# A helical minibinder against a Marseilleviridae protein kinase

The surface covered by the binder ran from a group of β-strands, bearing leucine, phenylalanine and lysine side chains, to a phenylalanine-rich patch on a helix and a nearby loop. It belonged to a non-specific serine/threonine protein kinase from Marseilleviridae, possibly represented here by a single domain. The 75-residue binder met it with an N-terminal loop and two helices.

Target sequence: MQNFLVLSNISEIPLVQKAFDIQRKQLVVLKDANSREEEFYGKKLVHGNVLRRLDKCNNFSVFAFYETSLYGFVTTFGTCSQSFQKNVSLSLSRALRFIHSFGIVHCDVKPENVLLSFKGSIVLSDFGSSQSMPVKDPETTLAYCAPEILKGEELCEGIDWWALGCTLEFCENGYHVFLAATEEETLEKIQKRHKVAKLFSDNPKIRGEE

Starting binder: SEFEKGIDPQVVREILAKNQVLLKAYQADLKALLDEKEAKGGAPKPLRISIWMAEPLIEKAQQIIAAFKSFLRRN

Co-folded model of the target and the binder:
Amino acid sequence: MQNFLVLSNISEIPLVQKAFDIQRKQLVVLKDANSREEEFYGKKLVHGNVLRRLDKCNNFSVFAFYETSLYGFVTTFGTCSQSFQKNVSLSLSRALRFIHSFGIVHCDVKPENVLLSFKGSIVLSDFGSSQSMPVKDPETTLAYCAPEILKGEELCEGIDWWALGCTLEFCENGYHVFLAATEEETLEKIQKRHKVAKLFSDNPKIRGEE
Amino acid sequence: SEFEKGIDPQVVREILAKNQVLLKAYQADLKALLDEKEAKGGAPKPLRISIWMAEPLIEKAQQIIAAFKSFLRRN
């Protein structure tokens, strides 16, 4: 059994705990992983912009602790500088290109799942919605949901690029550009803005390409 | 809990001592930042970010110290 002193619970469902790892002498997160997240981390893929699993102990995963999320930063300080937005765009584009090259789609890209360290690291987190292609019935947050999901069309890695576009607009504006008072109004905004978010999904130069 | 099984109390005392030193350093850093805010009559964004970063470090050190002291009382 790994030696941890639990400091607090971050979430109850799923159970997510902040702890001190005695062996590693650092803060960690202990998380009960669902089957999709376990399938992803079971592939043992490593990339600097993808949250790394440090260990698996019994029925939980051990992750490095990150001080905040993109959501937490933007809601505290308002819009991001152009330099910071560029860094987020490049980091997430690299992460998405990496996982897509293995046929994996994240399915829940949003500011809450972009973790930031106080040392400047930017990582994509929470693979609990991820799927190997082909994607079926993705569990995507409504405000970041690609139009093709709503229309019941064939789904691929484009849904992640759409959500990245929405995430970058959140950084620029300081709020969710599509979220409205009702689901119907939110859906209407998504359809109206389809061309803008599709630019992010279709253009390799925007995705920080080759 | 079962996560605590096999933890050496001497290792806990060493980490506790390090975090007590860290806490003092973080508190001194925050005090300096707050003094700068007072002297300027407010905080421009870089100073607000620095203060915002310092406060969670203090909280983490305090949480570690509290949890480690509790462990030592039980063992």
């Amino acid at each position: 059994m790994q030696n941890f002193l639990v400091l607090s619970n971050i979430s109850e469902i799923p159970l997510v705990q902040k702890a001190f790892d005695i062996q590693r002498k650092q803060l960690v997160v202990l998380k009960d992983a669902n089957s999709r997240e376990e399938e992803f981390y079971g592939k043992k893929l490593v990339h600097g912009n993808v949250l790394r699993r440090l260990d698996k102990c019994n029925n939980f995963s051990v992750f490095a602790f990150y001080e905040t999320s993109l959501y937490g930063f933007v809601t505290t300080f308002g819009t991001c500088s152009q330099s910071f937005q560029k860094n987020v765009s490049l980091s997430l584009s690299r992460a998405l290109r990496f996982i897509h090259s293995f046929g994996i789609v994240h399915c829940d890209v949003k500011p809450e799942n972009v973790l930031l360290s106080f040392k400047g690291s930017i990582v994509l987190s929470d693979f609990g919605s991820s799927q190997s292609m082909p994607v079926k019935d993705p569990e995507t947050t409504l405000a970041y949901c690609a139009p093709e999901i709503l229309k019941g069309e064939e789904l691929c890695e484009g849904i992640d690029w759409w959500a990245l576009g929405c995430t970058l607009e959140f950084c620029e504006n300081g709020y969710h550009v599509f979220l409205a008072a009702t689901e119907e109004e939110t859906l209407e905004k998504i359809q109206k803005r389809h061309k803008v978010a599709k630019l992010f999904s279709d253009n390799p130069k925007i995705r920080g390409e080759e | 809990s079962e996560f605590e099984k096999g933890i050496d109390p001497q290792v806990v005392r060493e980490i506790l001592a390090k975090n007590q030193v860290l806490l003092k350093a973080y508190q001194a850093d925050l005090k300096a930042l707050l003094d700068e805010k007072e002297a300027k009559g407010g905080a421009p964004k870089p100073l607000r970010i620095s203060i915002w970063m310092a406060e969670p470090l203090i909280e983490k050190a305090q949480q570690i110290i509290a949890a480690f002291k509790s462990f030592l009382r039980r063992n």

Every structure described here, and every gain, loss or lack of change, was computed rather than measured. Each round mutated the reference, meaning the best binder so far, and mutations were carried forward only where stated.

1. The mutation p.Ile64Lys replaced a second-helix isoleucine that rested against target Leu7 and Phe20. The variant was expected to be a much weaker binder than the starting reference. It could not be placed reliably on the target, but a likely cause was the cost of burying a charge between nonpolar side chains.

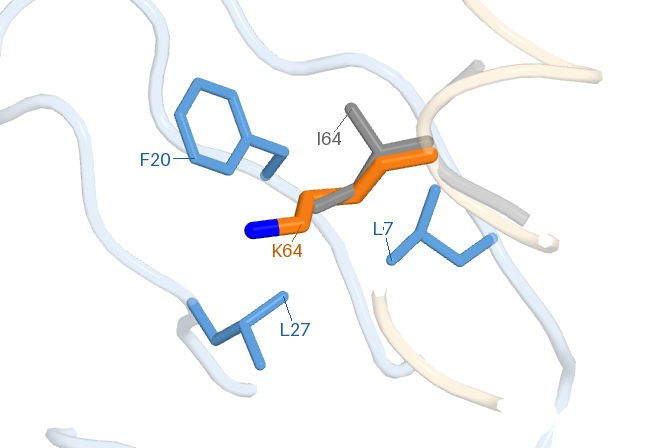
The site of p.Ile64Lys, with the old side chain gray, the new one orange, and target Leu7, Phe20 and Leu27 blue. Throughout, dashed lines are the polar contacts of just the one model drawn; the discussion ignores those that don't recur across predictions.

2. In the binder's loop, p.Lys5Ser shortened a residue whose backbone was hydrogen-bonded to target Asn3. Predicted binding was essentially unchanged. Ser5 only grazed that asparagine, suggesting that neither the lysine nor its original contact mattered much.

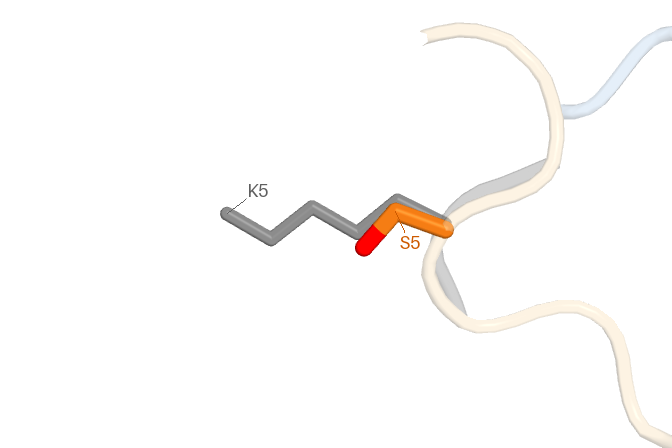
The binder's loop at p.Lys5Ser, with no target residue near enough to be drawn.

3. Binder Arg48, on the second helix, lay only lightly against target Phe77 before p.Arg48Ser was applied. A weaker binder was expected. No dependable model of the complex emerged, and the faint original contact did not explain the loss.

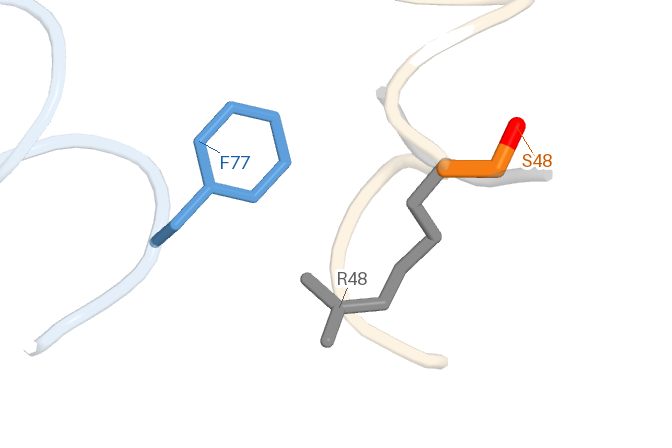
The mutation p.Arg48Ser beside target Phe77.

4. With p.Ile64Leu, the isoleucine against target Leu7 and Phe20 became its differently branched isomer. This variant was expected to bind about as well as the reference. Leu64 kept both partners, while binder Ala67 gained contact with target Leu5, binder Ile7 lost it, and binder Phe68 left target Ile22. Nonpolar character seemed to count for more than exact shape.

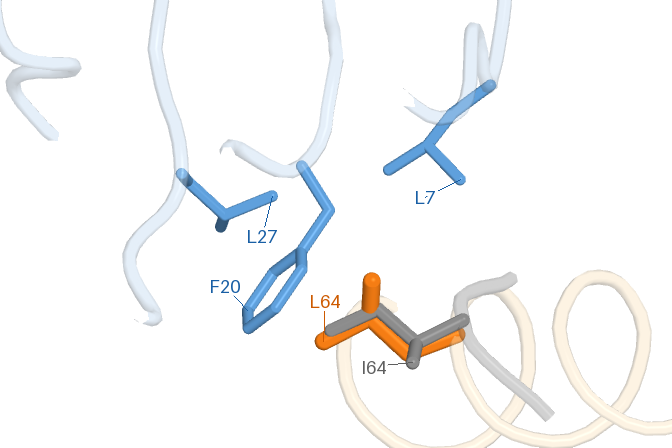
The mutation p.Ile64Leu among target Leu7, Phe20 and Leu27.

5. On the first helix, p.Ile15Val trimmed one carbon from a side chain touching target Phe20. The result was expected to be a weaker binder. Its position on the target was uncertain, although valine may simply have been too short to reach the ring.

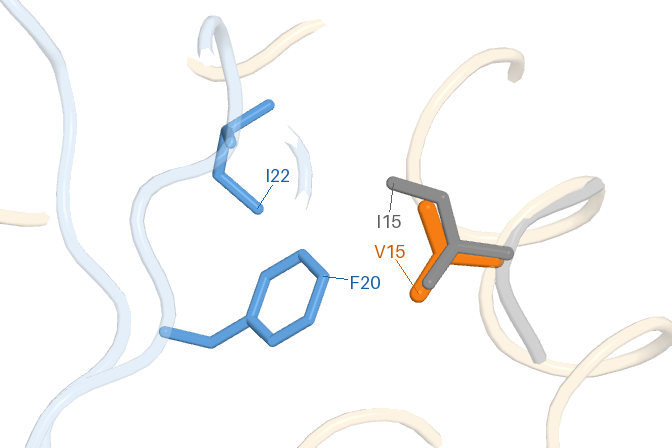
The mutation p.Ile15Val near target Phe20 and Ile22.

6. The mutation p.Lys60Asn put a short amide in place of a second-helix lysine that lay along target Leu27. The variant was expected to be a much stronger binder and became the reference. Asn60 retained the leucine contact and added a hydrogen bond to target Lys18. The gain plausibly came from offering that lysine a neutral acceptor in place of another positive charge.

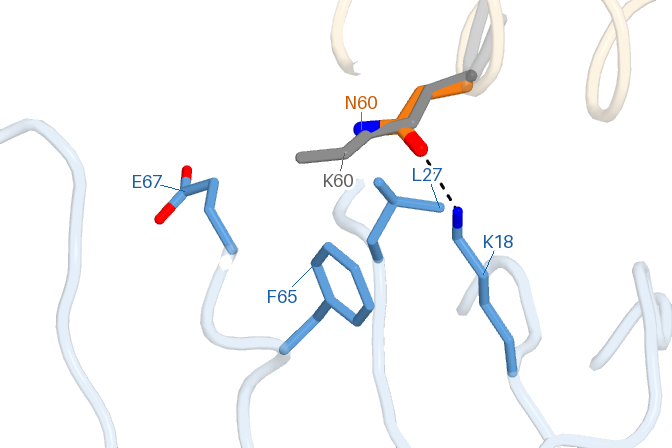
The mutation p.Lys60Asn with target Lys18, Leu27, Phe65 and Glu67.

7. Binder Ile15, the first-helix partner of target Phe20, was next changed by p.Ile15Leu. No appreciable change in binding was predicted. Leu15 leaned instead on target Ile22 and Lys25, while binder Ile64 lost target Leu7 and binder Phe68 lost target Ile22. The new packing may have offset what was given up.

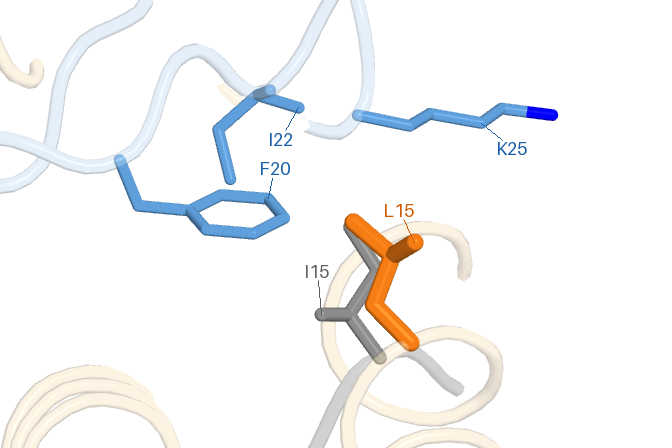
The mutation p.Ile15Leu near target Phe20, Ile22 and Lys25.

8. The mutation p.Val11Asp introduced an acid where a first-helix valine had just brushed target Ile22. An equally strong binder, more or less, was expected. Asp11 made the same glancing contact, and its charge probably remained in water.

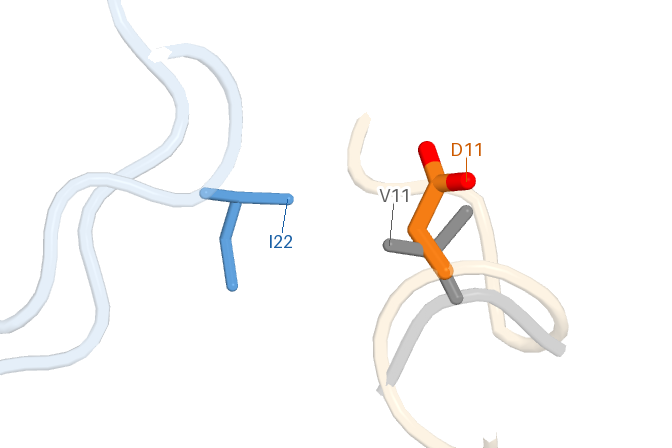
The mutation p.Val11Asp beside target Ile22.

9. This round combined p.Ile15Leu with p.Phe68Ser. Binder Ile15 had touched target Phe20, and Phe68 on the second helix had covered target Leu5, Phe20 and Ile22. The double mutant was expected to be a stronger binder, and both mutations entered the reference. Leu15 stayed against target Phe20, whereas Ser68 scarcely reached target Leu5. Binder Ile49 and Ala67 gained target Phe73 and Leu5, respectively, while binder Ile7 and Ile64 lost target Leu5 and Leu27. Since p.Ile15Leu alone had been neutral, the benefit pointed to p.Phe68Ser, at least alongside Leu15. Removing the ring perhaps relieved crowding.

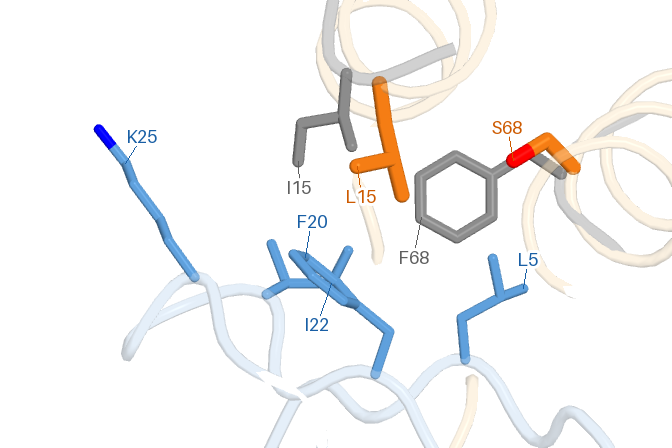
The mutations p.Ile15Leu and p.Phe68Ser with target Leu5, Phe20, Ile22 and Lys25.

10. Near the end of the second helix, p.Phe71Glu replaced a ring that sat on target Leu5. This was expected to give a weaker binder. Glu71 still touched the leucine, but the backbone hydrogen bond between binder Phe3 and target Phe4 disappeared, and packing was both gained and lost elsewhere. A carboxylate was presumably a poorer cover for leucine than an aromatic ring.

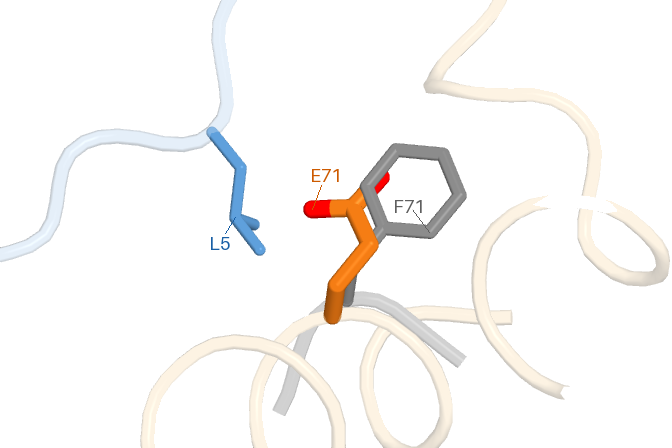
The mutation p.Phe71Glu beside target Leu5.

11. The mutation p.Val11Asp was repeated on the newer reference, where the valine still only skimmed target Ile22. Predicted binding again held level. Asp11 now lay closer against that isoleucine, and binder Lys5 formed a backbone hydrogen bond with target Asn3. However, binder Lys45 lost its bond to the backbone of target Thr79, and binder Ile49 left target Phe73. These shifts apparently balanced.

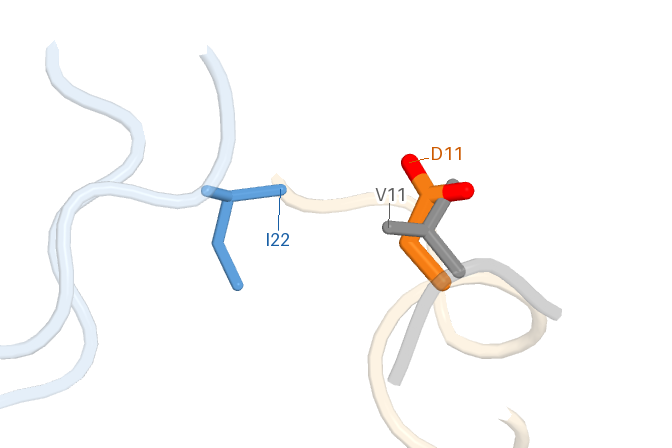
The site of p.Val11Asp, with target Ile22.

12. In the loop, p.Ile7Lys replaced an isoleucine nestled against target Asn3 and Ile22. A much weaker binder was expected. Lys7 nevertheless touched target Leu5 and Ile22 and hydrogen-bonded to the backbone of target Phe4. Those contacts probably could not repay the cost of drawing its charge out of water.

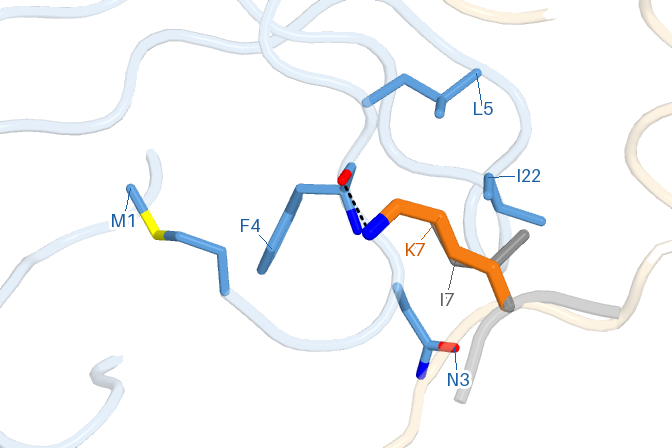
The mutation p.Ile7Lys with target Met1, Asn3, Phe4, Leu5 and Ile22.

13. The mutation p.Ile7Glu placed the opposite charge at the same contact with target Asn3 and Ile22. This variant too was expected to be a much weaker binder. Glu7 kept both neighbours, but binder Phe3 lost its backbone pairing with target Phe4. That both charges fared poorly suggested a need for a nonpolar side chain here.

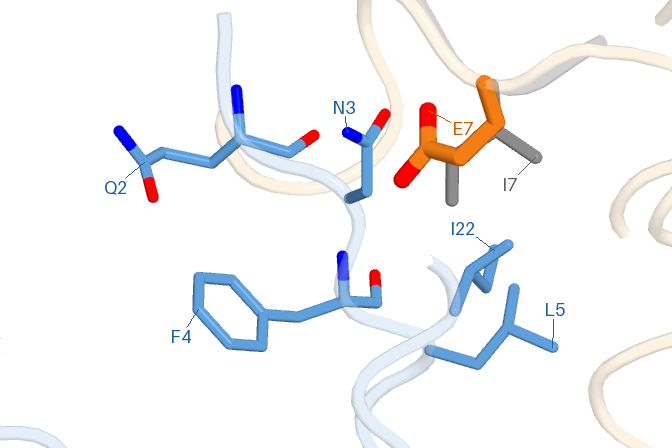
The mutation p.Ile7Glu with target Gln2, Asn3, Phe4, Leu5 and Ile22.

14. Two mutations came together: p.Glu4Asp, at a loop contact with target Leu5, and p.Met53Lys, at a second-helix contact with target Phe118. The pair was expected to leave binding much as it was. Asp4 made only marginal contact with target Phe4, while Lys53 stayed against target Phe118. The lysine's hydrocarbon stem may have stood in for methionine.

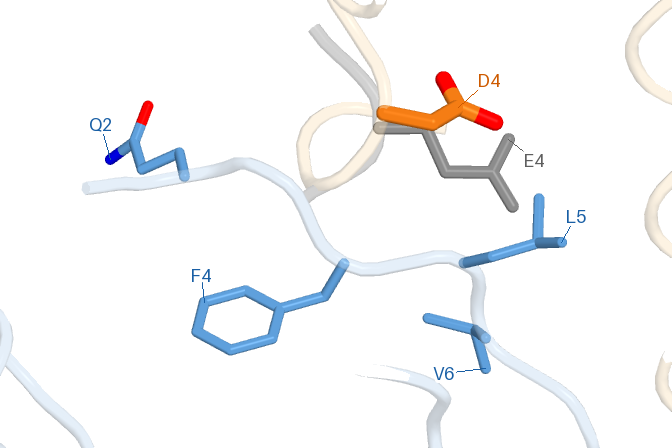
The mutation p.Glu4Asp with target Gln2, Phe4, Leu5 and Val6.

15. The mutations p.Asn60Asp and p.Gln63Asn altered second-helix amides that were both hydrogen-bonded to target Lys18 and that touched target Leu27 and Leu7, respectively. The variant was expected to be a much weaker binder. Asp60 kept its leucine contact and formed a salt bridge with the lysine, but Asn63 lost its hydrogen bond and hardly reached target Leu7. Either the shorter reach or the cost of dehydrating an acid could have been responsible, as neither mutation was tested alone.

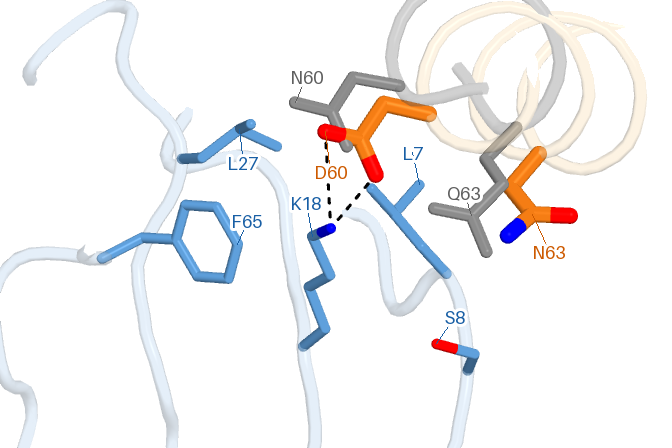
The mutations p.Asn60Asp and p.Gln63Asn with target Leu7, Ser8, Lys18, Leu27 and Phe65.

16. Through p.Leu15Lys and p.Met53Lys, lysines replaced the residues lying on target Phe20 and Phe118, respectively. The expectation was a much weaker binder, for which no reliable bound arrangement was found. Because p.Met53Lys had been tolerated in round 14, a charge at binder position 15 was the likelier cause, though it was not tested separately.

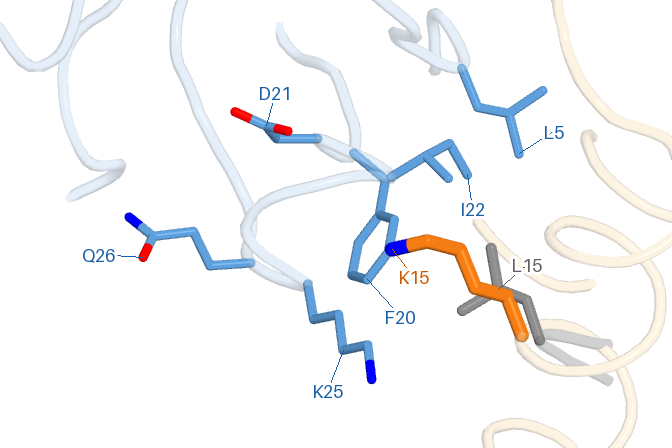
The mutation p.Leu15Lys laid onto the earlier design's pose, with target Leu5, Phe20, Asp21, Ile22, Lys25 and Gln26.

17. Within the second helix, p.Pro56Thr replaced a proline that touched target Phe118. The variant was expected to be a stronger binder and became the reference. Thr56 kept that contact and binder Leu57 joined it, while binder Lys45 settled against target Phe77 and binder Trp52 lost target Thr76. Restoring the backbone amide hydrogen that proline lacks may have made the helix more regular.

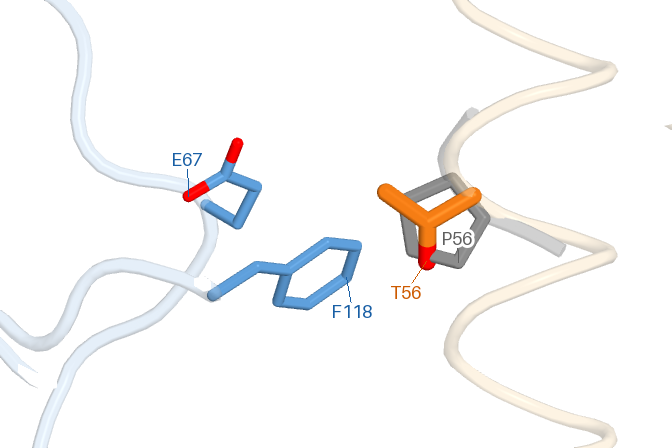
The mutation p.Pro56Thr near target Glu67 and Phe118.

The best design overall was that of round 17, carrying p.Ile15Leu, p.Pro56Thr, p.Lys60Asn and p.Phe68Ser. It was expected to be a much stronger binder than the start, and its interface was modelled with confidence.

Final binder: SEFEKGIDPQVVRELLAKNQVLLKAYQADLKALLDEKEAKGGAPKPLRISIWMAETLIENAQQIIAASKSFLRRN

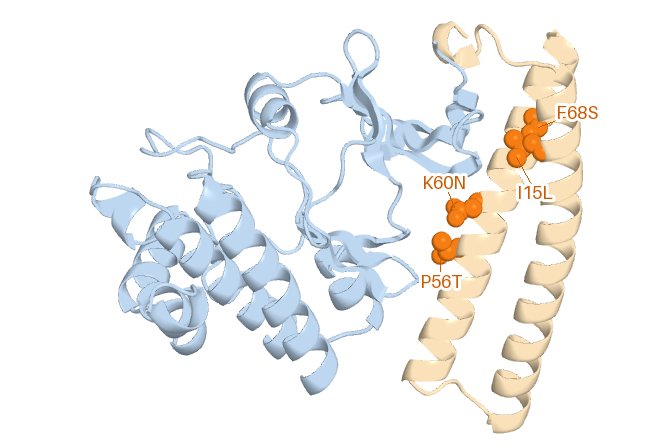
The final complex, with the target pale blue, the binder pale orange, and side chains differing from the start as orange spheres.

The predictions favored nonpolar cover for the target's strands and adjoining loops: isoleucine at binder position 7, leucine or isoleucine at 15 and 64, and phenylalanine at 71. Target Lys18 was best served by the neutral amides of binder Asn60 and Gln63. Threonine was preferred to proline at binder position 56, and serine to phenylalanine at 68 when position 15 was leucine. Binder Phe3 paired with the target's first strand, while binder Lys45, Ile49 and Trp52 engaged the phenylalanine-rich patch, though none of these was varied.

The predictions disfavored charges at binder positions 7, 64 and 71, and probably 15, as well as valine at 15, serine in place of arginine at 48, and the combination of Asp60 with Asn63. Binder positions 4, 5, 11 and 53 appeared to leave room for the polar replacements tried.